The target is the phage head completion protein from Vibrio parahaemolyticus: MRKSALRHQITIKKPLGDAYSSSGEVLEWETVGKPYVDVKILTNKEQTGLDPNPYEVVQFNLPYHPAIENCGHGAVAVFRGRDYEITGIQNLGYLDKELAITARFNLHVQSYY

The starting binder is an antibody Fv: VH: EVQLQQSGPELVQPGASVKISCKTSGYNLRYSSMHWVKQSHGKSLEWIGGIYPVKDYRSYKQSFKDKATLTVDKSSSTAYMELNSLTSEDSAVYYCATSQRAYWGQGTLVTVSA VL: DILLTQSPAILSVSPGERVSFSCRASQSVRNDLHWFQQRINGSPRLLIEYADDLKSGIPSRFSGSGSGTDFTLTINSVESEDIADYYCQQTFDYVYTFGSGTKLEIK

Modelled complex:
């Protein structure tokens, strides 16, 4: 992975301990890191236009870091003002050199403001 | 509201072992890492290692790999560092710190004397 | 391991002066550099994370700048409570390192 491909900064955060509201909202976040990443859009533009996918799916590629690999469930990646739910983190080839983060944003939850 | 409370000072003989505790409140050691730092008198801070509980990963500075052992008891929300084969060079204050670096224990003084 | 070199070892200034602390990394750490204050007999206190992000509760007279290998912590008007040792830390590598520290003294 070339350094020039790492053009975008994201914030990776996760729930701080068990700080949830009674309705399940995260009350406090812990920042795991603010890495620079390569961004690839994985949304299925090649699917037919008759199959509406409510998610924008992205992949972030970045150098290995154990804090990021170990961020656990409930982690999100903040990219361009959106909180993408992290659905998977791959240690490419198990080499401890590069991570691939798969994350998604549900387009149907946008608010009118 | 995150608090880290370390065990009290230790006076130990060379060759012995010591186990320092760091009890957390408001910080979930099931999901969040704990880091340990050494500070000898009048000297800089030295990172010892971190324990990442999600995948049970441990990272150590090379000089501490055979000196320190990091563990977590998730049920008591307590992190531990064991130091073995103590020498006078191990006399220091030892801190635990959260993954976001914002919360530190009060420090545990270890004194190794002949 | 990534070496962090702090200079100078001691800064001696008068109250109200602007002071800057230097931290230089042996290789790029991007913006994964953090600044700590340690008062006598105290635990380290996080001031700045990720080069320039001032932590909540830290006075606005503190600021951070830099990226890559050269980083600066600045106090724009030093107060007597700022007497302390100041450390930088990198977390870019998974083996974390601290700088050697800079002692701030008030004349």
């Amino acid at each position: 992975m070339r350094k020039s491909a790492l053009r975008h900064q994201i914030t990776i955060k996760k729930p701080l301990g068990d700080a949830y509201s009674s309705s399940g909202e995260v009350l406090e976040w812990e920042t795991v890191g603010k890495p620079y990443v390569d961004v690839k859009i994985l949304t299925n533009k090649e699917q037919t236009g008759l199959d509406p996918n409510p998610y924008e799916v992205v992949q972030f590629n970045l150098p290995y870091h154990p804090a990021i690999e170990n961020c656990g469930h409930g982690a999100v990646a903040v990219f361009r003002g959106r909180d993408y739910e992290i659905t998977g983190i791959q240690n490419l080839g198990y080499l401890d050199k590069e991570l691939a983060i798969t994350a998604r944003f549900n387009l149907h939850v946008q608010s009118y403001y | 509201e995150v608090q880290l409370q370390q065990s009290g000072p230790e006076l130990v003989q060379p060759g012995a072992s010591v186990k320092i505790s760091c009890k957390t409140s408001g910080y979930n050691l099931r999901y969040s890492s704990m880091h340990w730092v050494k500070q000898s008198h009048g000297k800089s801070l030295e990172w010892i290692g971190g324990i990442y509980p999600v995948k049970d990963y441990r990272s150590y500075k090379q000089s501490f790999k055979d000196k320190a052992t990091l563990t977590v008891d998730k049920s008591s929300s307590t992190a531990y560092m064991e130091l073995n084969s103590l020498t006078s060079e191990d006399s220091a204050v030892y801190y635990c710190a959260t993954s976001q670096r914002a919360y530190w224990g009060q420090g545990t003084l270890v004194t190794v004397s002949a | 391991d990534i070496l962090l070199t702090q200079s100078p070892a001691i800064l001696s200034v008068s109250p109200g002066e602007r002071v800057s602390f230097s931290c230089r990394a042996s290789q790029s750490v991007r913006n994964d550099l953090h600044w700590f204050q340690q008062r006598i007999n105290g635990s380290p206190r996080l001031l700045i994370e990720y080069a320039d992000d001032l932590k909540s509760g830290i006075p606005s007279r503190f600021s951070g700048s830099g990226s890559g290998t050269d980083f600066t912590l600045t106090i724009n008007s030093v107060e007597s409570e700022d007497i302390a040792d100041y450390y930088c830390q990198q977390t870019f590598d998974y083996v974390y390192t601290f700088g050697s520290g800079t002692k701030l003294e008030i004349k």

The site includes target K14 to D18, a largely strand stretch from E28 to Y36, and a short helix with flanking loops from Y64 to H73. Binder residues are marked VH or VL and numbered sequentially along each chain; unmarked residues are the target's. All structures and binding outcomes here are computed predictions, and experiments might show otherwise. Each round edits the parent, the best design so far.

## Round 1

Q: VL R30 hydrogen-bonds to the L6 backbone and lies against Y36, while VL Y96 rests on H65. Is VL R30->K + VL Y96->R predicted to bind better?

A: No, predicted worse. The lysine keeps only Y36, and the new arginine finds no steady partner. Either loss could be responsible.

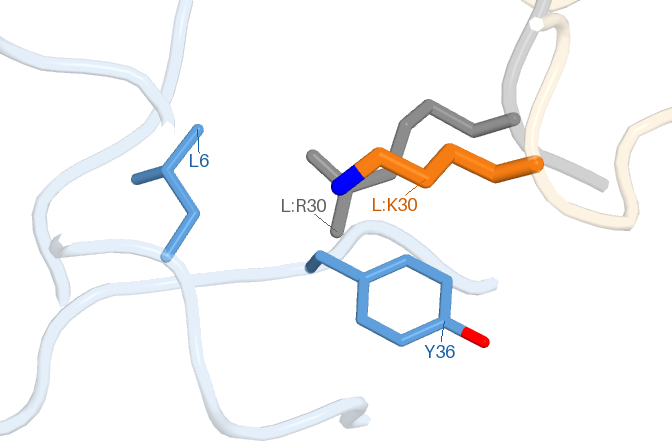
VL R30->K near target L6 and Y36, with the old side chain gray, the new one orange and the target blue. In every panel, a dashed line is a polar contact in that particular model; the description keeps to bonds found in a majority of the models.

## Round 2

Q: VH Y52 sits against P66, A67 and N70. Frankly, is VH Y52->I bad news for binding?

A: Yes, predicted binding suffers badly. The complex can no longer be placed reliably. A branched side chain probably cannot cover this helix as the broad ring does.

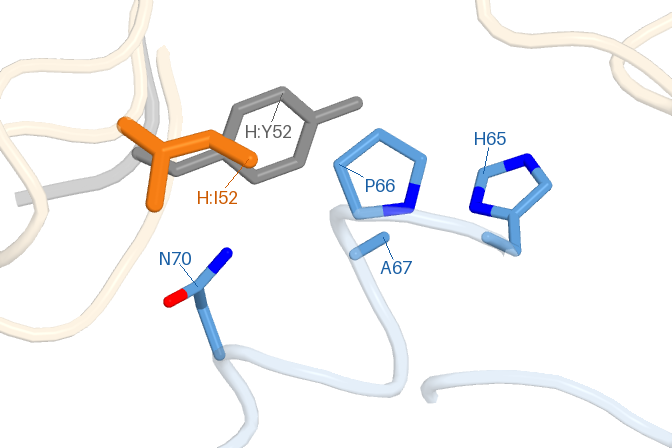
VH Y52->I with target H65, P66, A67 and N70.

## Round 3

Q: VH Y31 and VH K55 make backbone hydrogen bonds to K14 and N70 respectively, and the latter also salt-bridges E69. Would you call VH Y31->R + VH K55->N an improvement?

A: No, it is predicted roughly equal, so the parent stays. Arginine bonds to the H73 backbone, while asparagine keeps N70 but loses E69. The salt bridge may be dispensable, or the changes may cancel.

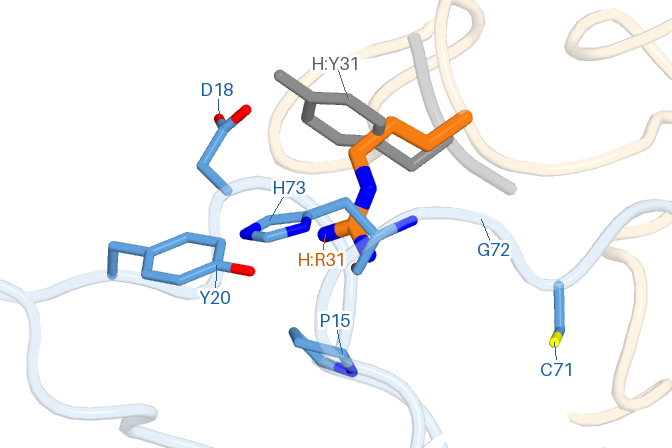
VH Y31->R with target residues including D18, G72 and H73.

## Round 4

Q: VH Y57 touches P66, and VL Y50 covers T31, G33 and K34. Is VH Y57->N + VL Y50->A worse than the parent?

A: Yes, it is modelled as worse. Asparagine hydrogen-bonds to N70, but alanine reaches only K34. The bridge to E69 and the bond to L6 also disappear. Lost ring surface may outweigh the new bond.

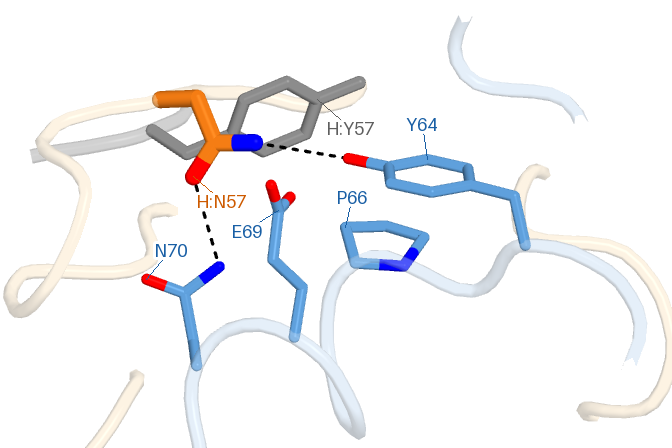
VH Y57->N with target Y64, P66, E69 and N70.

## Round 5

Q: VH Y52 lies on the helix, and VL Y94 meets Y64 and P66. Would VH Y52->R + VL Y94->E be a stronger or weaker candidate?

A: Far weaker, the prediction says. No trustworthy arrangement emerges. Losing the VH ring is a plausible cause, given round 2.

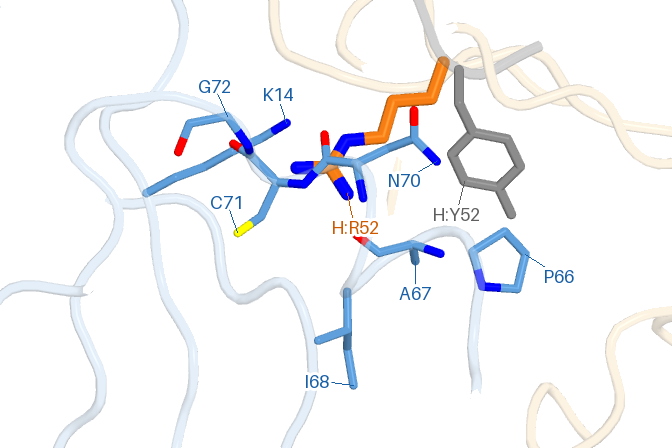
VH Y52->R overlaid on the parent's pose, near target P66, A67 and N70.

## Round 6

Q: VH N28, in CDR-H1, rests against G17. Is VH N28->S predicted to be the better binder?

A: No, predicted comparable, and the parent stays. The smaller serine only grazes G17, suggesting that this packing contributes little.

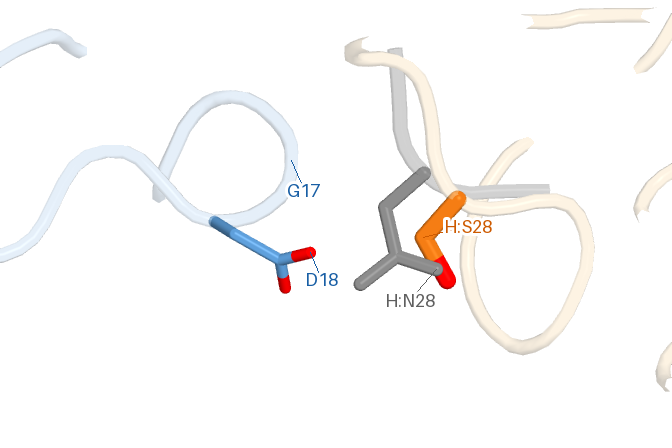
VH N28->S with target G17 and D18.

## Round 7

Q: In CDR-L3, VL D93 brushes H65 and VL Y96 presses against it. Is VL D93->E + VL Y96->R bad news?

A: Yes, computed binding falls sharply. There is no dependable structure to read. Round 1 shares the arginine, which may suit the histidine less than an aromatic ring does.

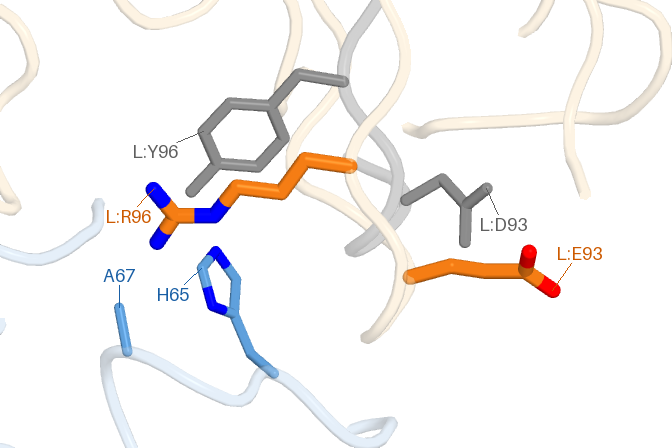
VL D93->E + VL Y96->R with target H65 and A67.

## Round 8

Q: VH Y52 and VL Y94 both contact P66. Would you expect VH Y52->L + VL Y94->D to improve on the parent?

A: No, it is a large predicted step backward. The binding arrangement is uncertain. Alongside the isoleucine result, this suggests that hydrophobicity alone cannot replace VH Y52, though leucine is not tested separately.

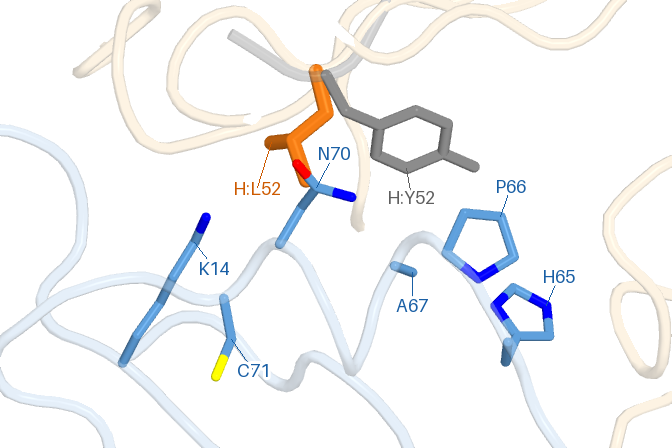
VH Y52->L overlaid on the parent's pose, near target P66, A67 and N70.

## Round 9

Q: VH N28 contacts G17, and VL F92 skims H65. Is VH N28->Q + VL F92->H worse than the parent?

A: No, it is predicted better and becomes the parent. The longer glutamine hydrogen-bonds to D18, while histidine still only skims H65. Elsewhere, VH S32 bonds to K14, VH Y103 meets L16 and VL Y50 bonds to the V32 backbone, although VL R30 releases L6. The gain may reflect this wider adjustment, and neither edit can claim it alone.

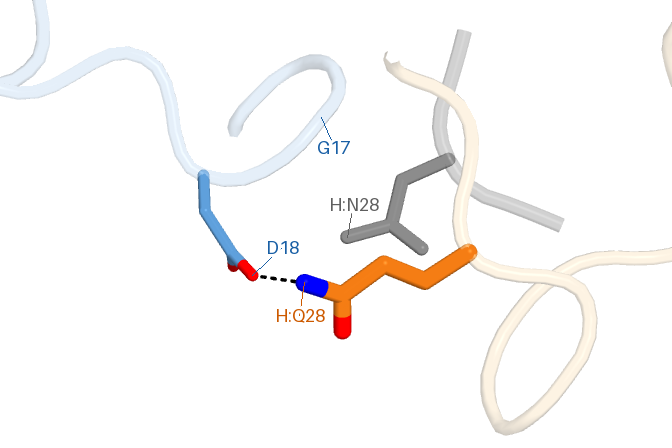
VH N28->Q with target G17 and D18.

## Round 10

Q: VH Y27 now just reaches E30, and VH Y52 still covers P66, A67 and N70. Would VH Y27->V + VH Y52->R be stronger or weaker?

A: Far weaker, by prediction. No reliable contacts can be assigned, but suspicion again falls on removing the ring from the helix.

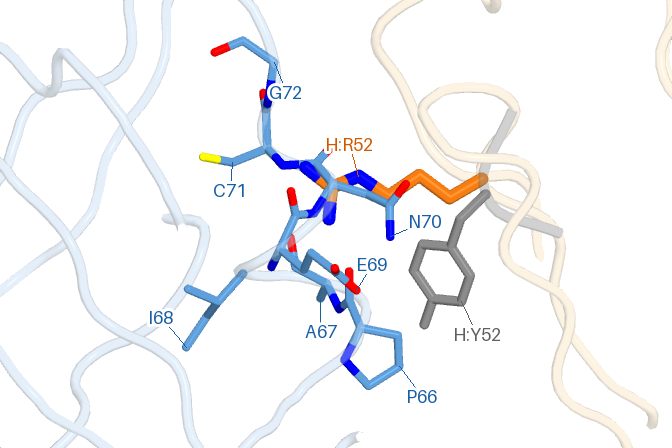
VH Y52->R overlaid on the parent's pose, with target P66 through G72.

## Round 11

Q: VL Y96 leans on H65. Is VL Y96->V predicted to bind better?

A: No, predicted worse. Valine holds no lasting contact, and VL Y94 loses Y64. This lone edit shows that the tyrosine matters in the model, probably because its ring has the reach and shape to meet H65.

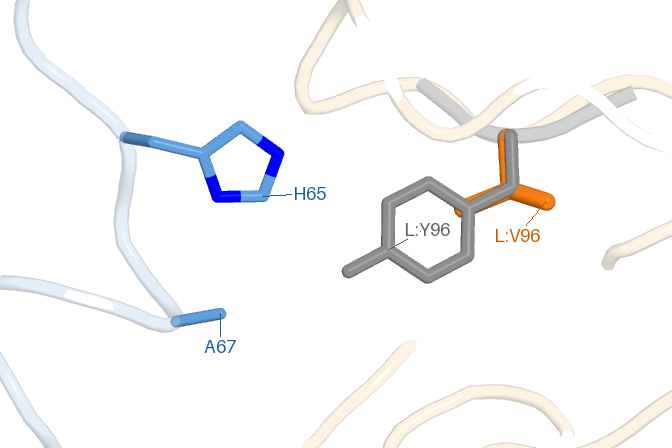
VL Y96->V with target H65 and A67.

## Round 12

Q: VH G26 grazes G17, and VL D93 grazes H65. Does VH G26->L + VL D93->E spell bad news?

A: Yes, modelled binding suffers. Both contacts remain marginal, and VH V2 leaves L16. The direct contacts explain little, though the loop may need glycine's flexibility.

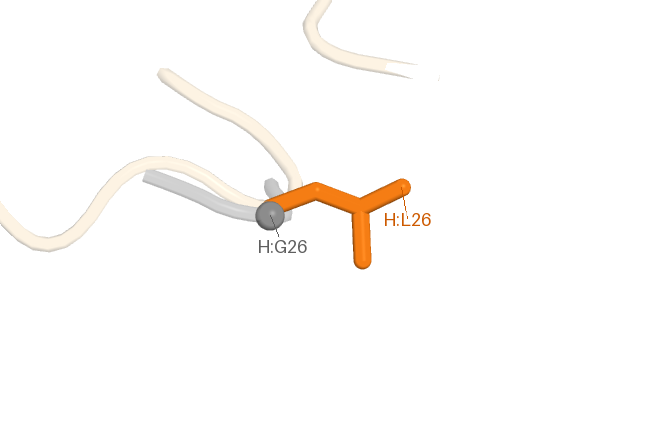
VH G26->L, with no target residue close enough to draw.

## Round 13

Q: VH Y31 makes a backbone hydrogen bond to K14. VL Y50 lies along the strand, bonding to the V32 and G33 backbone. Would you judge VH Y31->F + VL Y50->N an improvement?

A: No, it is a large step backward in the prediction. The Fv's placement becomes doubtful. Phenylalanine keeps a ring and could keep a backbone bond, so the VL edit is the likelier cause, though unproven.

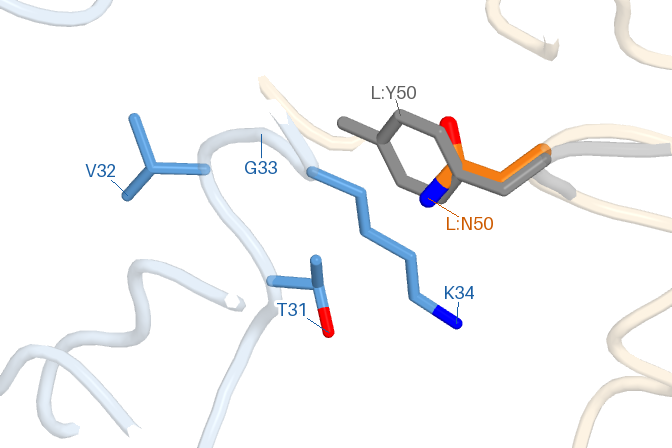
VL Y50->N overlaid on the parent's pose, with target T31 through K34.

## Round 14

Q: VH Q28 hydrogen-bonds to D18, and VL Y94 touches Y64 and P66. Is VH Q28->N + VL Y94->D worse than the parent?

A: No, it is predicted better and is carried forward. The restored asparagine bonds backbone to backbone with G17, and aspartate keeps P66. VH Y27 gains G17, VH Y31 gains D18 and VL D93 adds a backbone bond to H65, while VH S32 loses its bond to K14. The loops may simply seat better. Since VL D94 is acceptable here, round 8 points more firmly at VH Y52->L.

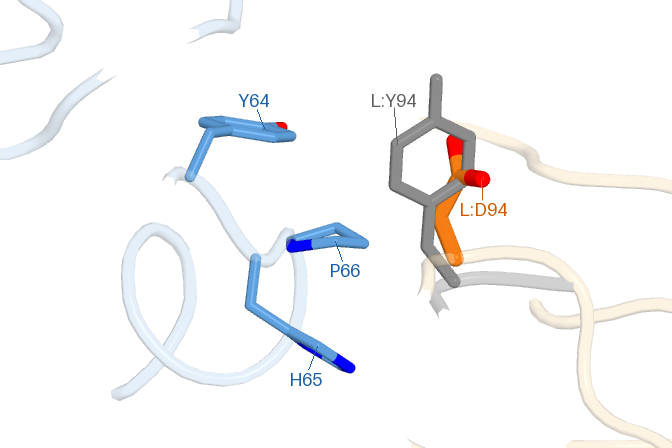
VL Y94->D with target Y64, H65 and P66.

## Round 15

Q: VH Q100, in CDR-H3, lies against E30, T31 and V32. Would VH Q100->N be a stronger or weaker candidate?

A: Stronger, the model says, making it the new parent. Asparagine contacts L16 and E30. VH S99 hydrogen-bonds to E30, and VH Y103 both touches and bonds to E28, though VH V2 loses L16. The shorter amide may let its neighbours approach these acidic residues.

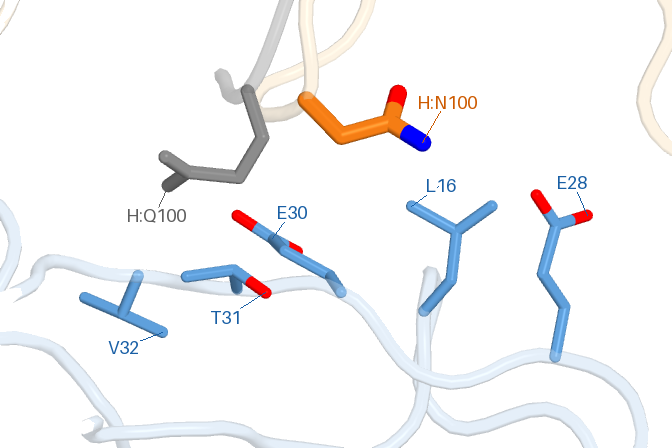
VH Q100->N with target L16, E28, E30, T31 and V32.

## Round 16

Q: VH S32 lightly touches K14, G17 and D18, and VL D53 salt-bridges K34. Is VH S32->D + VL D53->H predicted to bind better?

A: No, predicted far worse. The new aspartate bridges to K14 and bonds to the G17 backbone, but sits near the like-charged E30. Histidine loses K34, and VH Y27, VH N28 and VH Y31 lose contacts with G17 or D18. Repulsion, loop disturbance and the missing bridge may all contribute.

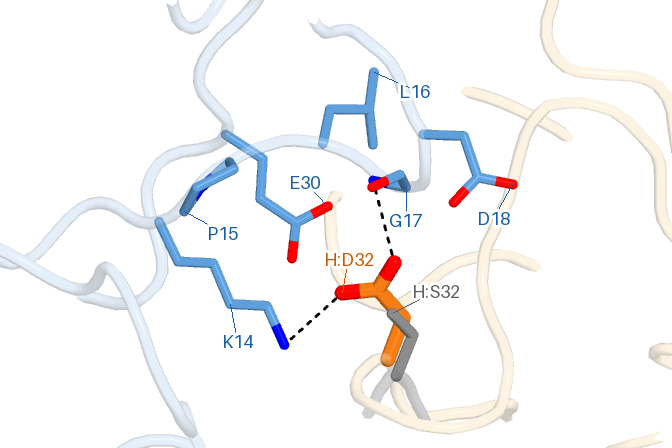
VH S32->D with target K14 through D18 and E30.

## What the target wants

The best design comes from round 15. It carries VH Q100->N + VL F92->H + VL Y94->D and is predicted to bind far better than the start.

Its sequence is: VH: EVQLQQSGPELVQPGASVKISCKTSGYNLRYSSMHWVKQSHGKSLEWIGGIYPVKDYRSYKQSFKDKATLTVDKSSSTAYMELNSLTSEDSAVYYCATSNRAYWGQGTLVTVSA VL: DILLTQSPAILSVSPGERVSFSCRASQSVRNDLHWFQQRINGSPRLLIEYADDLKSGIPSRFSGSGSGTDFTLTINSVESEDIADYYCQQTHDDVYTFGSGTKLEIK

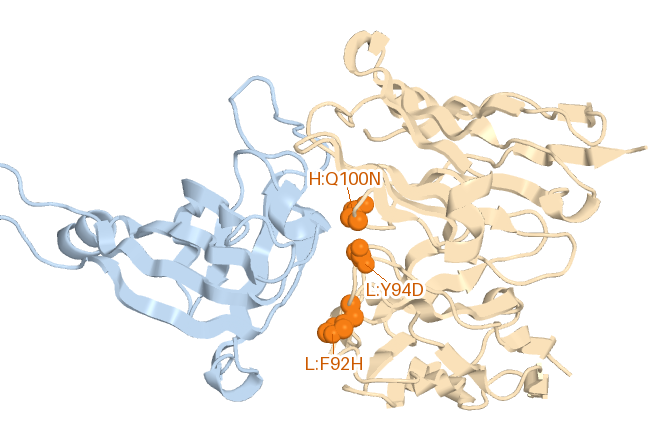
The final complex, with the target pale blue, the binder pale orange and side chains changed from the start as orange spheres.

The predictions favor tyrosines at VH 52 against the P66 helix and at VL 96 against H65, both supported by single edits. Paired edits also suggest keeping VL Y50 along the strand and the acidic VL D53 opposite K34. They favor a short amide at VH 100, with VH S99 and VH Y103 offering hydroxyls to E30 and E28.

There is more freedom at VH 28, which tolerates several polar side chains. VL H92 and VL D94 both fit, though neither is tested alone. The predictions argue against aliphatic or arginine replacements for VH Y52 and VL Y96 and, more tentatively, against placing an acid beside E30, even when it gains a salt bridge.